The surface we are looking at is mostly helical, with a little loop, and it mixes hydrophobic side chains with charged ones, many of them acidic. It belongs to a SiaC family regulatory phosphoprotein domain-containing protein from the Bacteroidota/Chlorobiota group, and the binder covering it is a nanobody.

Here is the target: MEVIKIIGTDDTPSVTLDAQNEIFEISGRSLPEDVAAFYEPILDWLDRYAEEPNEKTVFNFKLVYFNTASSKLILDILLKLEEMHEDDKEILIRWHFPEDDEDMEEAGEEYADIVEVPFEQVSYSLD

And here is the starting nanobody: QVKLEESGGGLVQAGGSLRLSCAASGRTLYIFAMGWFRQTPGKERELVAAILTLFGKTHYADSVKGRFTISRDNAKSTVYLQMNSLKPEDTAVYYCAAELVSSPDYYWGPGTQVTVSS

In silico complex, binder last:
């Protein structure tokens, strides 16, 4: 599988999707001007990955902000991962949040309530 | 495929209340938002209220703010529209609508008539 490496900006997240090295990460801020266009290559990559996924996938979200439009595409990503989990692949979502960010912590809990994929909530310090 | 069924419409006097329900069935895990639109003869459907699956965010038309409340059940497959202080101008066919995560299109219910007499 090809590797996706997107360098983030103030308004778009950094993305690394590398099946061979087992790196699956989306981090930073997500408020792209055209959210569908930004996430399209990520969703297309995941559709191809789902044809022959690794036995174990740990998918990391380390977002500091995302808007409502991005929340829809994040859910789409999670539902694609859920389909792999239903096909007997081990999937774990790691939702990282700053330790004093109740809004980001609650966002992870809301997603975990919606999807049937194991979630691990991970706090981190901004020091 | 998502199927929507409305209930709770009917005839009510001005100043009265009605509660609409919309039950979603089928592949409901793919629903991002649900809500109500309304339509009077000869006019386009207009948004009345919507609620997102995530974070409990709601939206209301200016004409119904403070009078109507949208809510959902814990399973997030049924939404309710509590309509208070009804006016004759609220008379319309009310349609439940659902927006899916993977599609820009809406799914629509068959509609329920609300009639407010003066």
């Amino acid at each position: 599988m090809e590797v996706i490496k997107i360098i983030g900006t103030d308004d778009t997240p950094s993305v690394t999707l590398d099946a061979q090295n087992e790196i699956f990460e989306i981090s930073g801020r997500s408020l792209p001007e055209d959210v569908a266009a930004f996430y399209e290559p990520i969703l297309d990559w995941l559709d191809r990955y789902a044809e022959e996924p690794n036995e174990k996938t740990v998918f990391n979200f380390k977002l500091v902000y995302f808007n409502t439009a991005s929340s829809k595409l994040i859910l789409d990503i999670l539902l694609k991962l859920e389909e792999m989990h239903e096909d007997d692949k081990e999937i774990l979502i790691r939702w990282h949040f700053p330790e004093d960010d109740e809004d980001m912590e609650e966002a992870g809990e809301e997603y975990a309530d919606i999807v049937e994929v194991p979630f691990e909530q991970v706090s981190y310090s901004l020091d | 495929q998502v199927k929507l069924e409305e209930s709770g419409g009917g005839l009510v006097q001005a100043g009265g209340s009605l509660r609409l329900s919309c039950a979603a069935s089928g592949r409901t895990l793919y629903i991002f938002a649900m809500g109500w639109f309304r339509q009077t003869p000869g006019k386009e459907r207009e948004l009345v209220a919507a609620i997102l699956t995530l974070f409990g965010k709601t939206h209301y038309a200016d004409s119904v703010k403070g009078r109507f409340t949208i809510s959902r059940d814990n399973a997030k497959s049924t939404v309710y529209l509590q309509m208070n202080s009804l006016k004759p101008e609220d008379t319309a066919v009310y349609y439940c609508a659902a927006e899916l995560v993977s599609s820009p299109d809406y799914y629509w219910g068959p509609g329920t008539q609300v009639t407010v007499s003066s």

Numbering runs sequentially along each chain, with no antibody scheme. Every structure and binding effect here is a model prediction, and experiments might tell a different story.

At the start, the binder's CDR1 lies against target K72, L79 and E83. CDR2 covers a patch around target F66, A107, Y111 and I114, while CDR3 meets target K72, L75, D76 and L79. Each variant is built on the best design so far, which we call the reference, and compared with it. All mutations are in the binder.

## Variant 1: positions 32 and 53

We begin with F to Y at position 32 in CDR1 and T to I at position 53 in CDR2. Together they are expected to hurt. Binder F32 rests against target K72, and binder T53 grazes target I114. Both side chains grow, so crowding is possible, but the variant has no reliable pose to inspect.

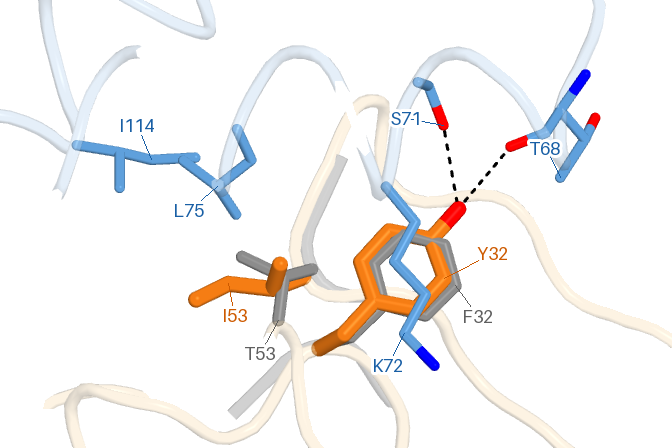
Mutations at 32 and 53 near target T68, K72 and I114, with old side chains gray, new ones orange and target residues blue. The close-ups each come from a single predicted structure, whose polar contacts are dashed; the text goes by what most predictions agree on, which may be fewer bonds.

## Variant 2: position 55

Next comes F to Y at position 55 in CDR2, a large predicted loss. Binder F55 nestles against target F66, A107 and E110. Tyrosine adds only a hydroxyl, yet the model can no longer place the binder with confidence. Perhaps this patch has little room for a polar tip.

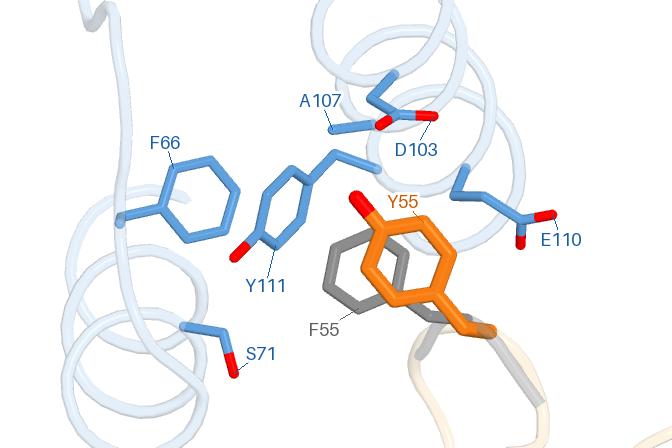
Y at 55 among target F66, A107, E110 and Y111.

## Variant 3: positions 29 and 103

L to K at position 29 in CDR1, with S to K at position 103 in CDR3, gives a predicted gain. The leucine only brushes target L79, E82 and I114. The lysine lays its chain on target L79 and forms salt bridges with target E82 and E86. Position 103 stays marginal to target K72, so the contacts point toward 29, though neither mutation is tested alone. Both enter the reference.

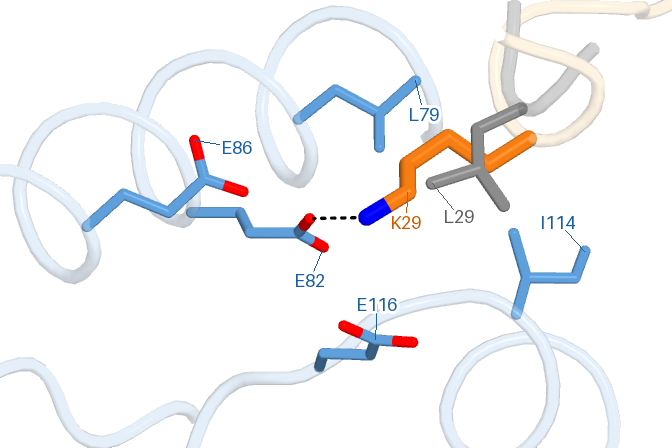
K at 29 near target L79, E82 and E86.

## Variant 4: positions 55 and 57

In CDR2 we have F to Y at position 55 and K to R at position 57, which is computed to be unfavorable. Arginine keeps the lysine's hydrogen bond to target T68. Tyrosine still lies against target A107 and E110, but lacks the phenylalanine's contact with target F66 and its backbone hydrogen bond to target E110. That poorer fit may explain the loss.

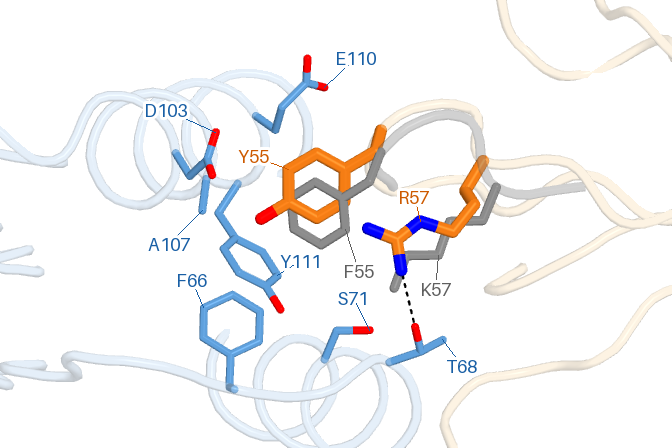
Y at 55 and R at 57 near target F66, T68, A107 and E110.

## Variant 5: position 55

F to D at position 55 is expected to hurt. The ring's packing disappears, leaving a short acid that hardly reaches target E110, itself negative. Binder T53 also loses its packing on target I114, and binder K57 its hydrogen bond to target T68. The ring may help seat the whole loop.

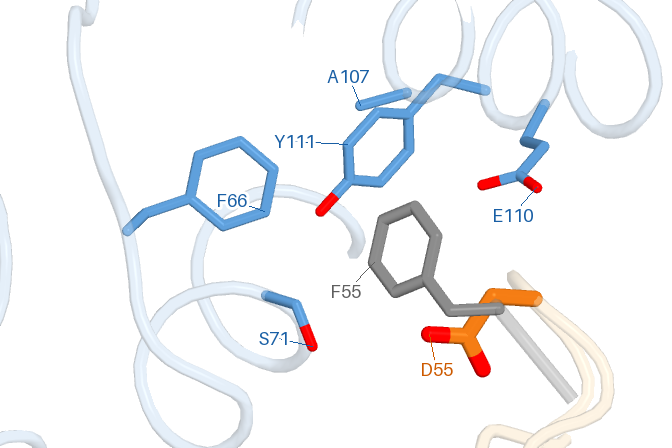
D at 55 with target F66, A107 and E110.

## Variant 6: positions 29 and 55

Now take K to F at position 29 and F to L at position 55. The pair is predicted to be severely damaging, and no dependable pose emerges. Phenylalanine cannot form salt bridges with target E82 and E86, and leucine lacks the flat ring that meets target F66. Either could be responsible.

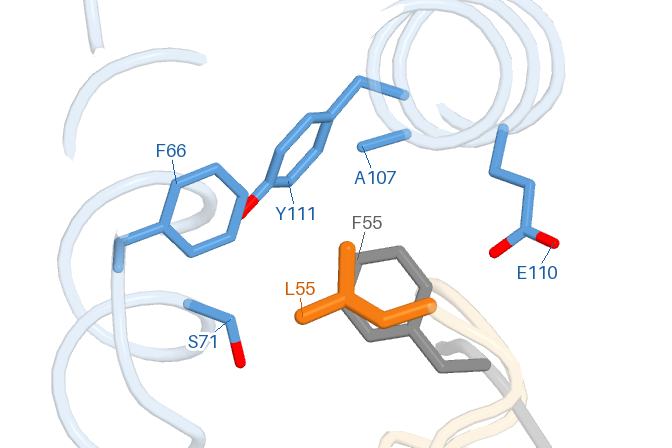
L at 55 with target F66, A107 and Y111.

## Variant 7: positions 29 and 103

K to R at position 29, with K to S at position 103, is predicted to be tolerated, and the reference stays. Arginine keeps the salt bridge to target E82, trades target E86 for E116, and gives up packing on target L79. Serine, like lysine, only skims target K72. This suggests that either positive side chain suits 29 and that 103 matters little.

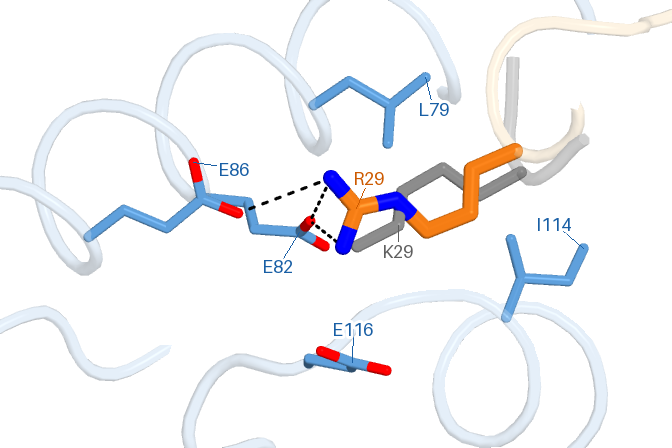
R at 29 near target E82, E86 and E116.

## Variant 8: position 99

For E to I at position 99 in CDR3, the predicted loss is large. The glutamate forms a salt bridge with target K72, while isoleucine has no charge and scarcely meets it. Binder V101 gains a backbone hydrogen bond to that lysine, apparently too little to compensate. This lone mutation argues strongly for the charge pair.

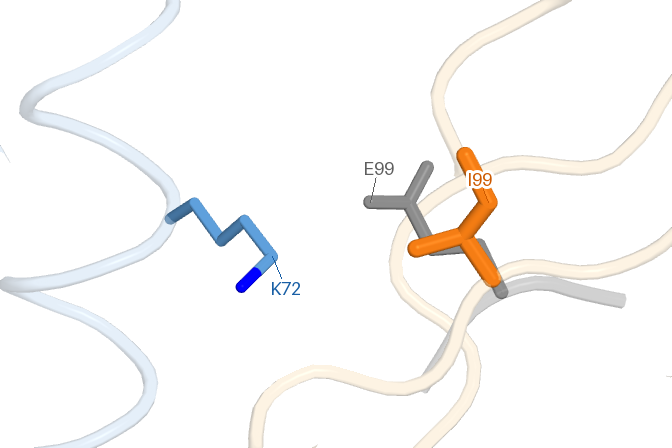
I at 99 beside target K72.

## Variant 9: positions 55 and 99

Combining F to K at position 55 with E to Y at position 99 is computed to be highly unfavorable. The binder gives up both the ring against target F66 and the acid facing target K72. With no trustworthy pose, we cannot divide the blame.

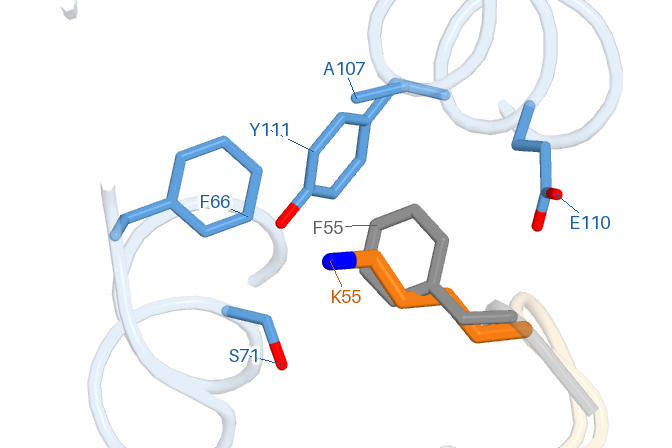
K at 55, overlaid on the reference pose, with target F66, A107 and E110.

## Variant 10: positions 32 and 55

F to L at position 32 and F to I at position 55 are expected to hurt badly. The model finds no settled arrangement. Both replacements are hydrophobic, so ring size and shape may matter against target K72, target F66, or both.

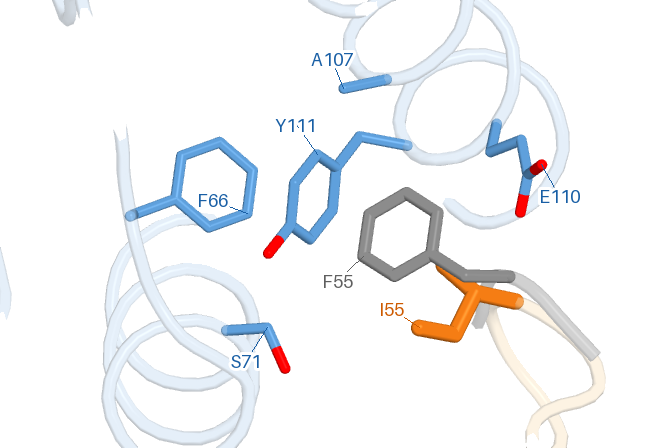
I at 55, overlaid on the reference pose, with target F66, A107 and Y111.

## Variant 11: position 32

On its own, F to Y at position 32 is computed to be neutral. The ring still rests on target K72, and a new hydrogen bond to the backbone of target T68 brings no net benefit, so the reference keeps F32. This casts suspicion on the isoleucine at 53 in variant 1, although the reference has since changed.

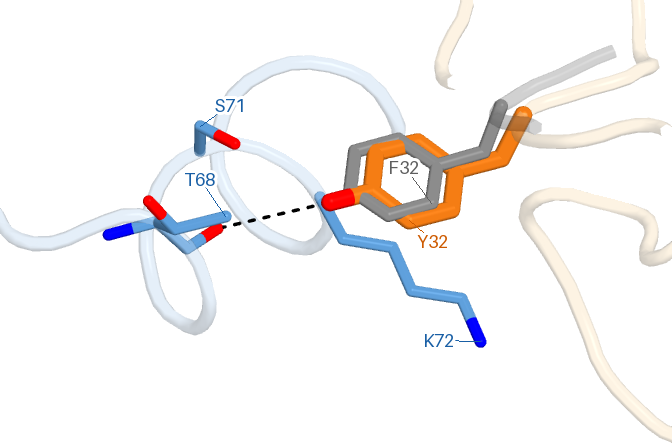
Y at 32 near target T68, S71 and K72.

## Variant 12: positions 55 and 100

F to N at position 55, with L to R at position 100 in CDR3, brings a large predicted loss. The pose is uncertain, so we can only infer. Small, polar asparagine is unlikely to replace the ring's packing, and arginine puts positive charge where the leucine brushes target K72.

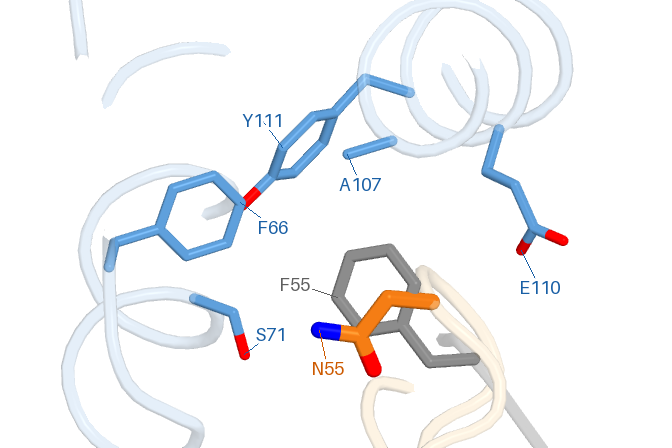
N at 55 with target F66, A107 and E110.

## Variant 13: positions 32 and 101

F to Y at position 32, with V to D at position 101 in CDR3, is predicted to be very damaging, and the binder finds no convincing position. Since the tyrosine alone is tolerated, aspartate is the likely cause. It puts a charge where valine packs against target L75, close to the acidic target D76.

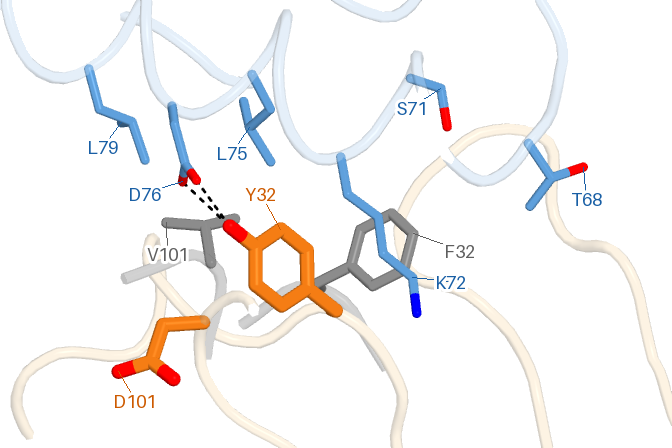
Y at 32 and D at 101 near target K72, L75, D76 and L79.

## Variant 14: positions 53 and 102

T to V at position 53, with S to A at position 102 in CDR3, is predicted to be advantageous. Threonine packs against target I114, whereas valine only lightly meets target L75, E110 and I114. Alanine, like serine, just grazes target D76. The contacts don't explain the gain, though shedding hydroxyls without adding bulk may suit this partly hydrophobic surface. Both mutations are carried forward.

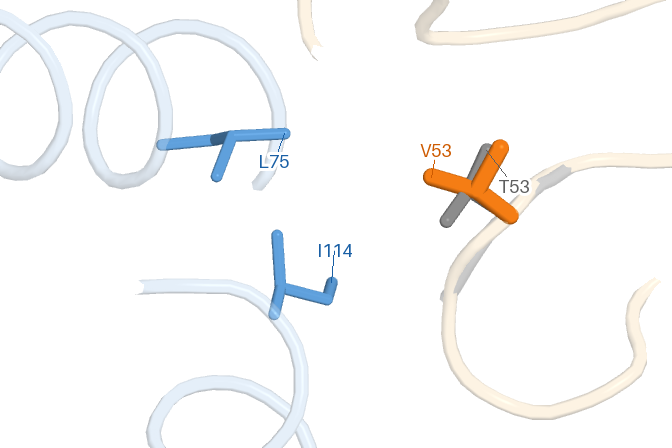
V at 53 near target L75 and I114.

## Variant 15: positions 55 and 102

With F to N at position 55 and A to H at position 102, we get a heavily unfavorable prediction. The ring being removed now touches target Y111 as well as F66, A107 and E110. Histidine also adds bulk near target D76, and without a credible pose the effects cannot be separated.

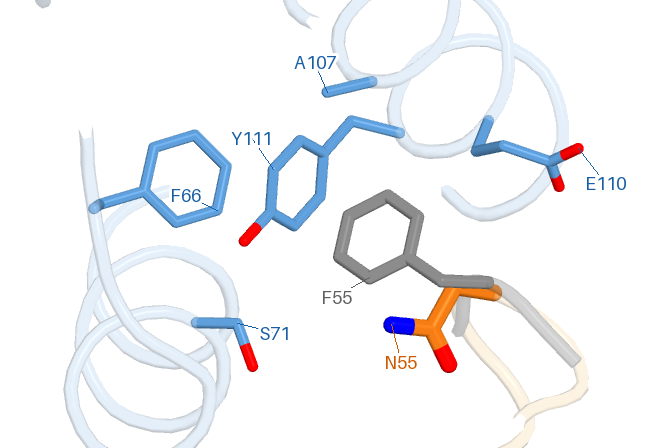
N at 55 with target F66, A107, E110 and Y111.

## Variant 16: position 104

P to D at position 104 in CDR3 is expected to help. Neither residue makes lasting contact with the target, so the contacts offer no explanation. Removing proline might let the loop settle differently. The aspartate joins the reference.

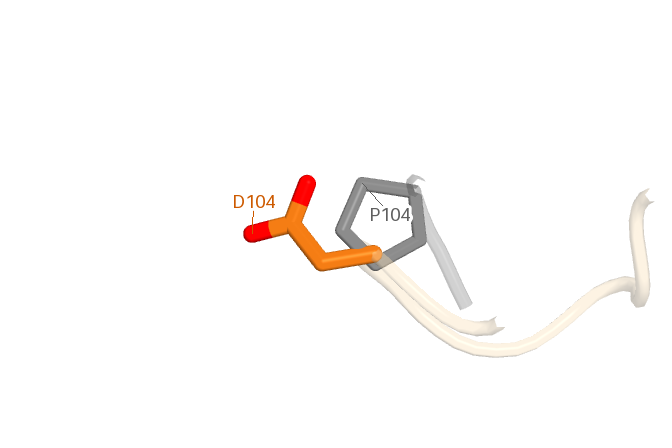
D at 104, with no target residue close enough to draw.

## Variant 17: positions 30 and 102

Y to K at position 30 in CDR1, with A to D at position 102, is a predicted loss. Tyrosine packs against target L79 and E83 and hydrogen-bonds to the latter, while lysine only skims them despite its complementary charge. Aspartate sits near target D76, possibly repelling it. Binder K29 gains contacts with target E82 and E116, and binder K103 a backbone hydrogen bond to target K72, apparently not enough to compensate.

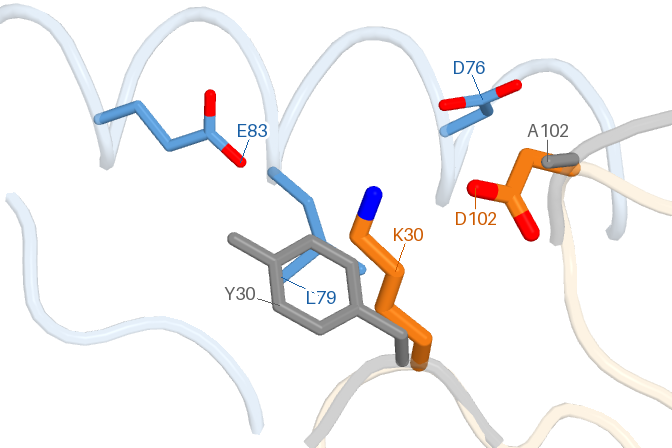
K at 30 and D at 102 near target D76, L79 and E83.

## What this surface wants

The best design overall is variant 16: QVKLEESGGGLVQAGGSLRLSCAASGRTKYIFAMGWFRQTPGKERELVAAILVLFGKTHYADSVKGRFTISRDNAKSTVYLQMNSLKPEDTAVYYCAAELVAKDDYYWGPGTQVTVSS

It carries K29, V53, A102, K103 and D104, and shows a large predicted gain over the start, with a confidently modelled interface.

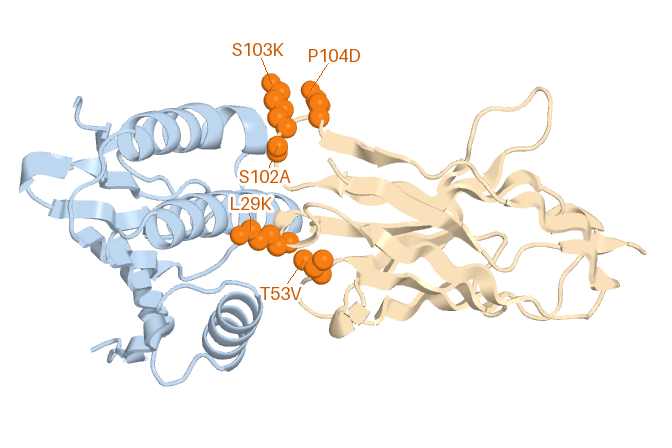
The final complex, target pale blue and binder pale orange, with side chains that differ from the start as orange spheres.

The predictions favor a hydrophobic core in CDR2, with binder F55 against target F66 and A107 and binder L54 against target Y111 and I114. Every variant replacing F55 is predicted to lose ground. Binder V101 supplies hydrophobic packing on target L75 and L79, and binder Y30 covers target L79 and hydrogen-bonds to target E83.

They also favor matched charges around that core. Target K72 wants an acid at binder position 99, with phenylalanine or tyrosine at 32 alongside. Target E82 and its acidic neighbors suit lysine or arginine at 29. Binder R27 pairs with target E83 and binder K57 hydrogen-bonds to target T68, though neither is tested alone. Small nonpolar residues at 53 and 102 are favored as a pair, as is aspartate at 104.

The predictions advise against replacing F55, even with tyrosine, or removing the charge at 99. With less certainty, they also advise against adding bulk at 53, losing the ring at 30, or placing an acid at 101 or 102 beside target D76.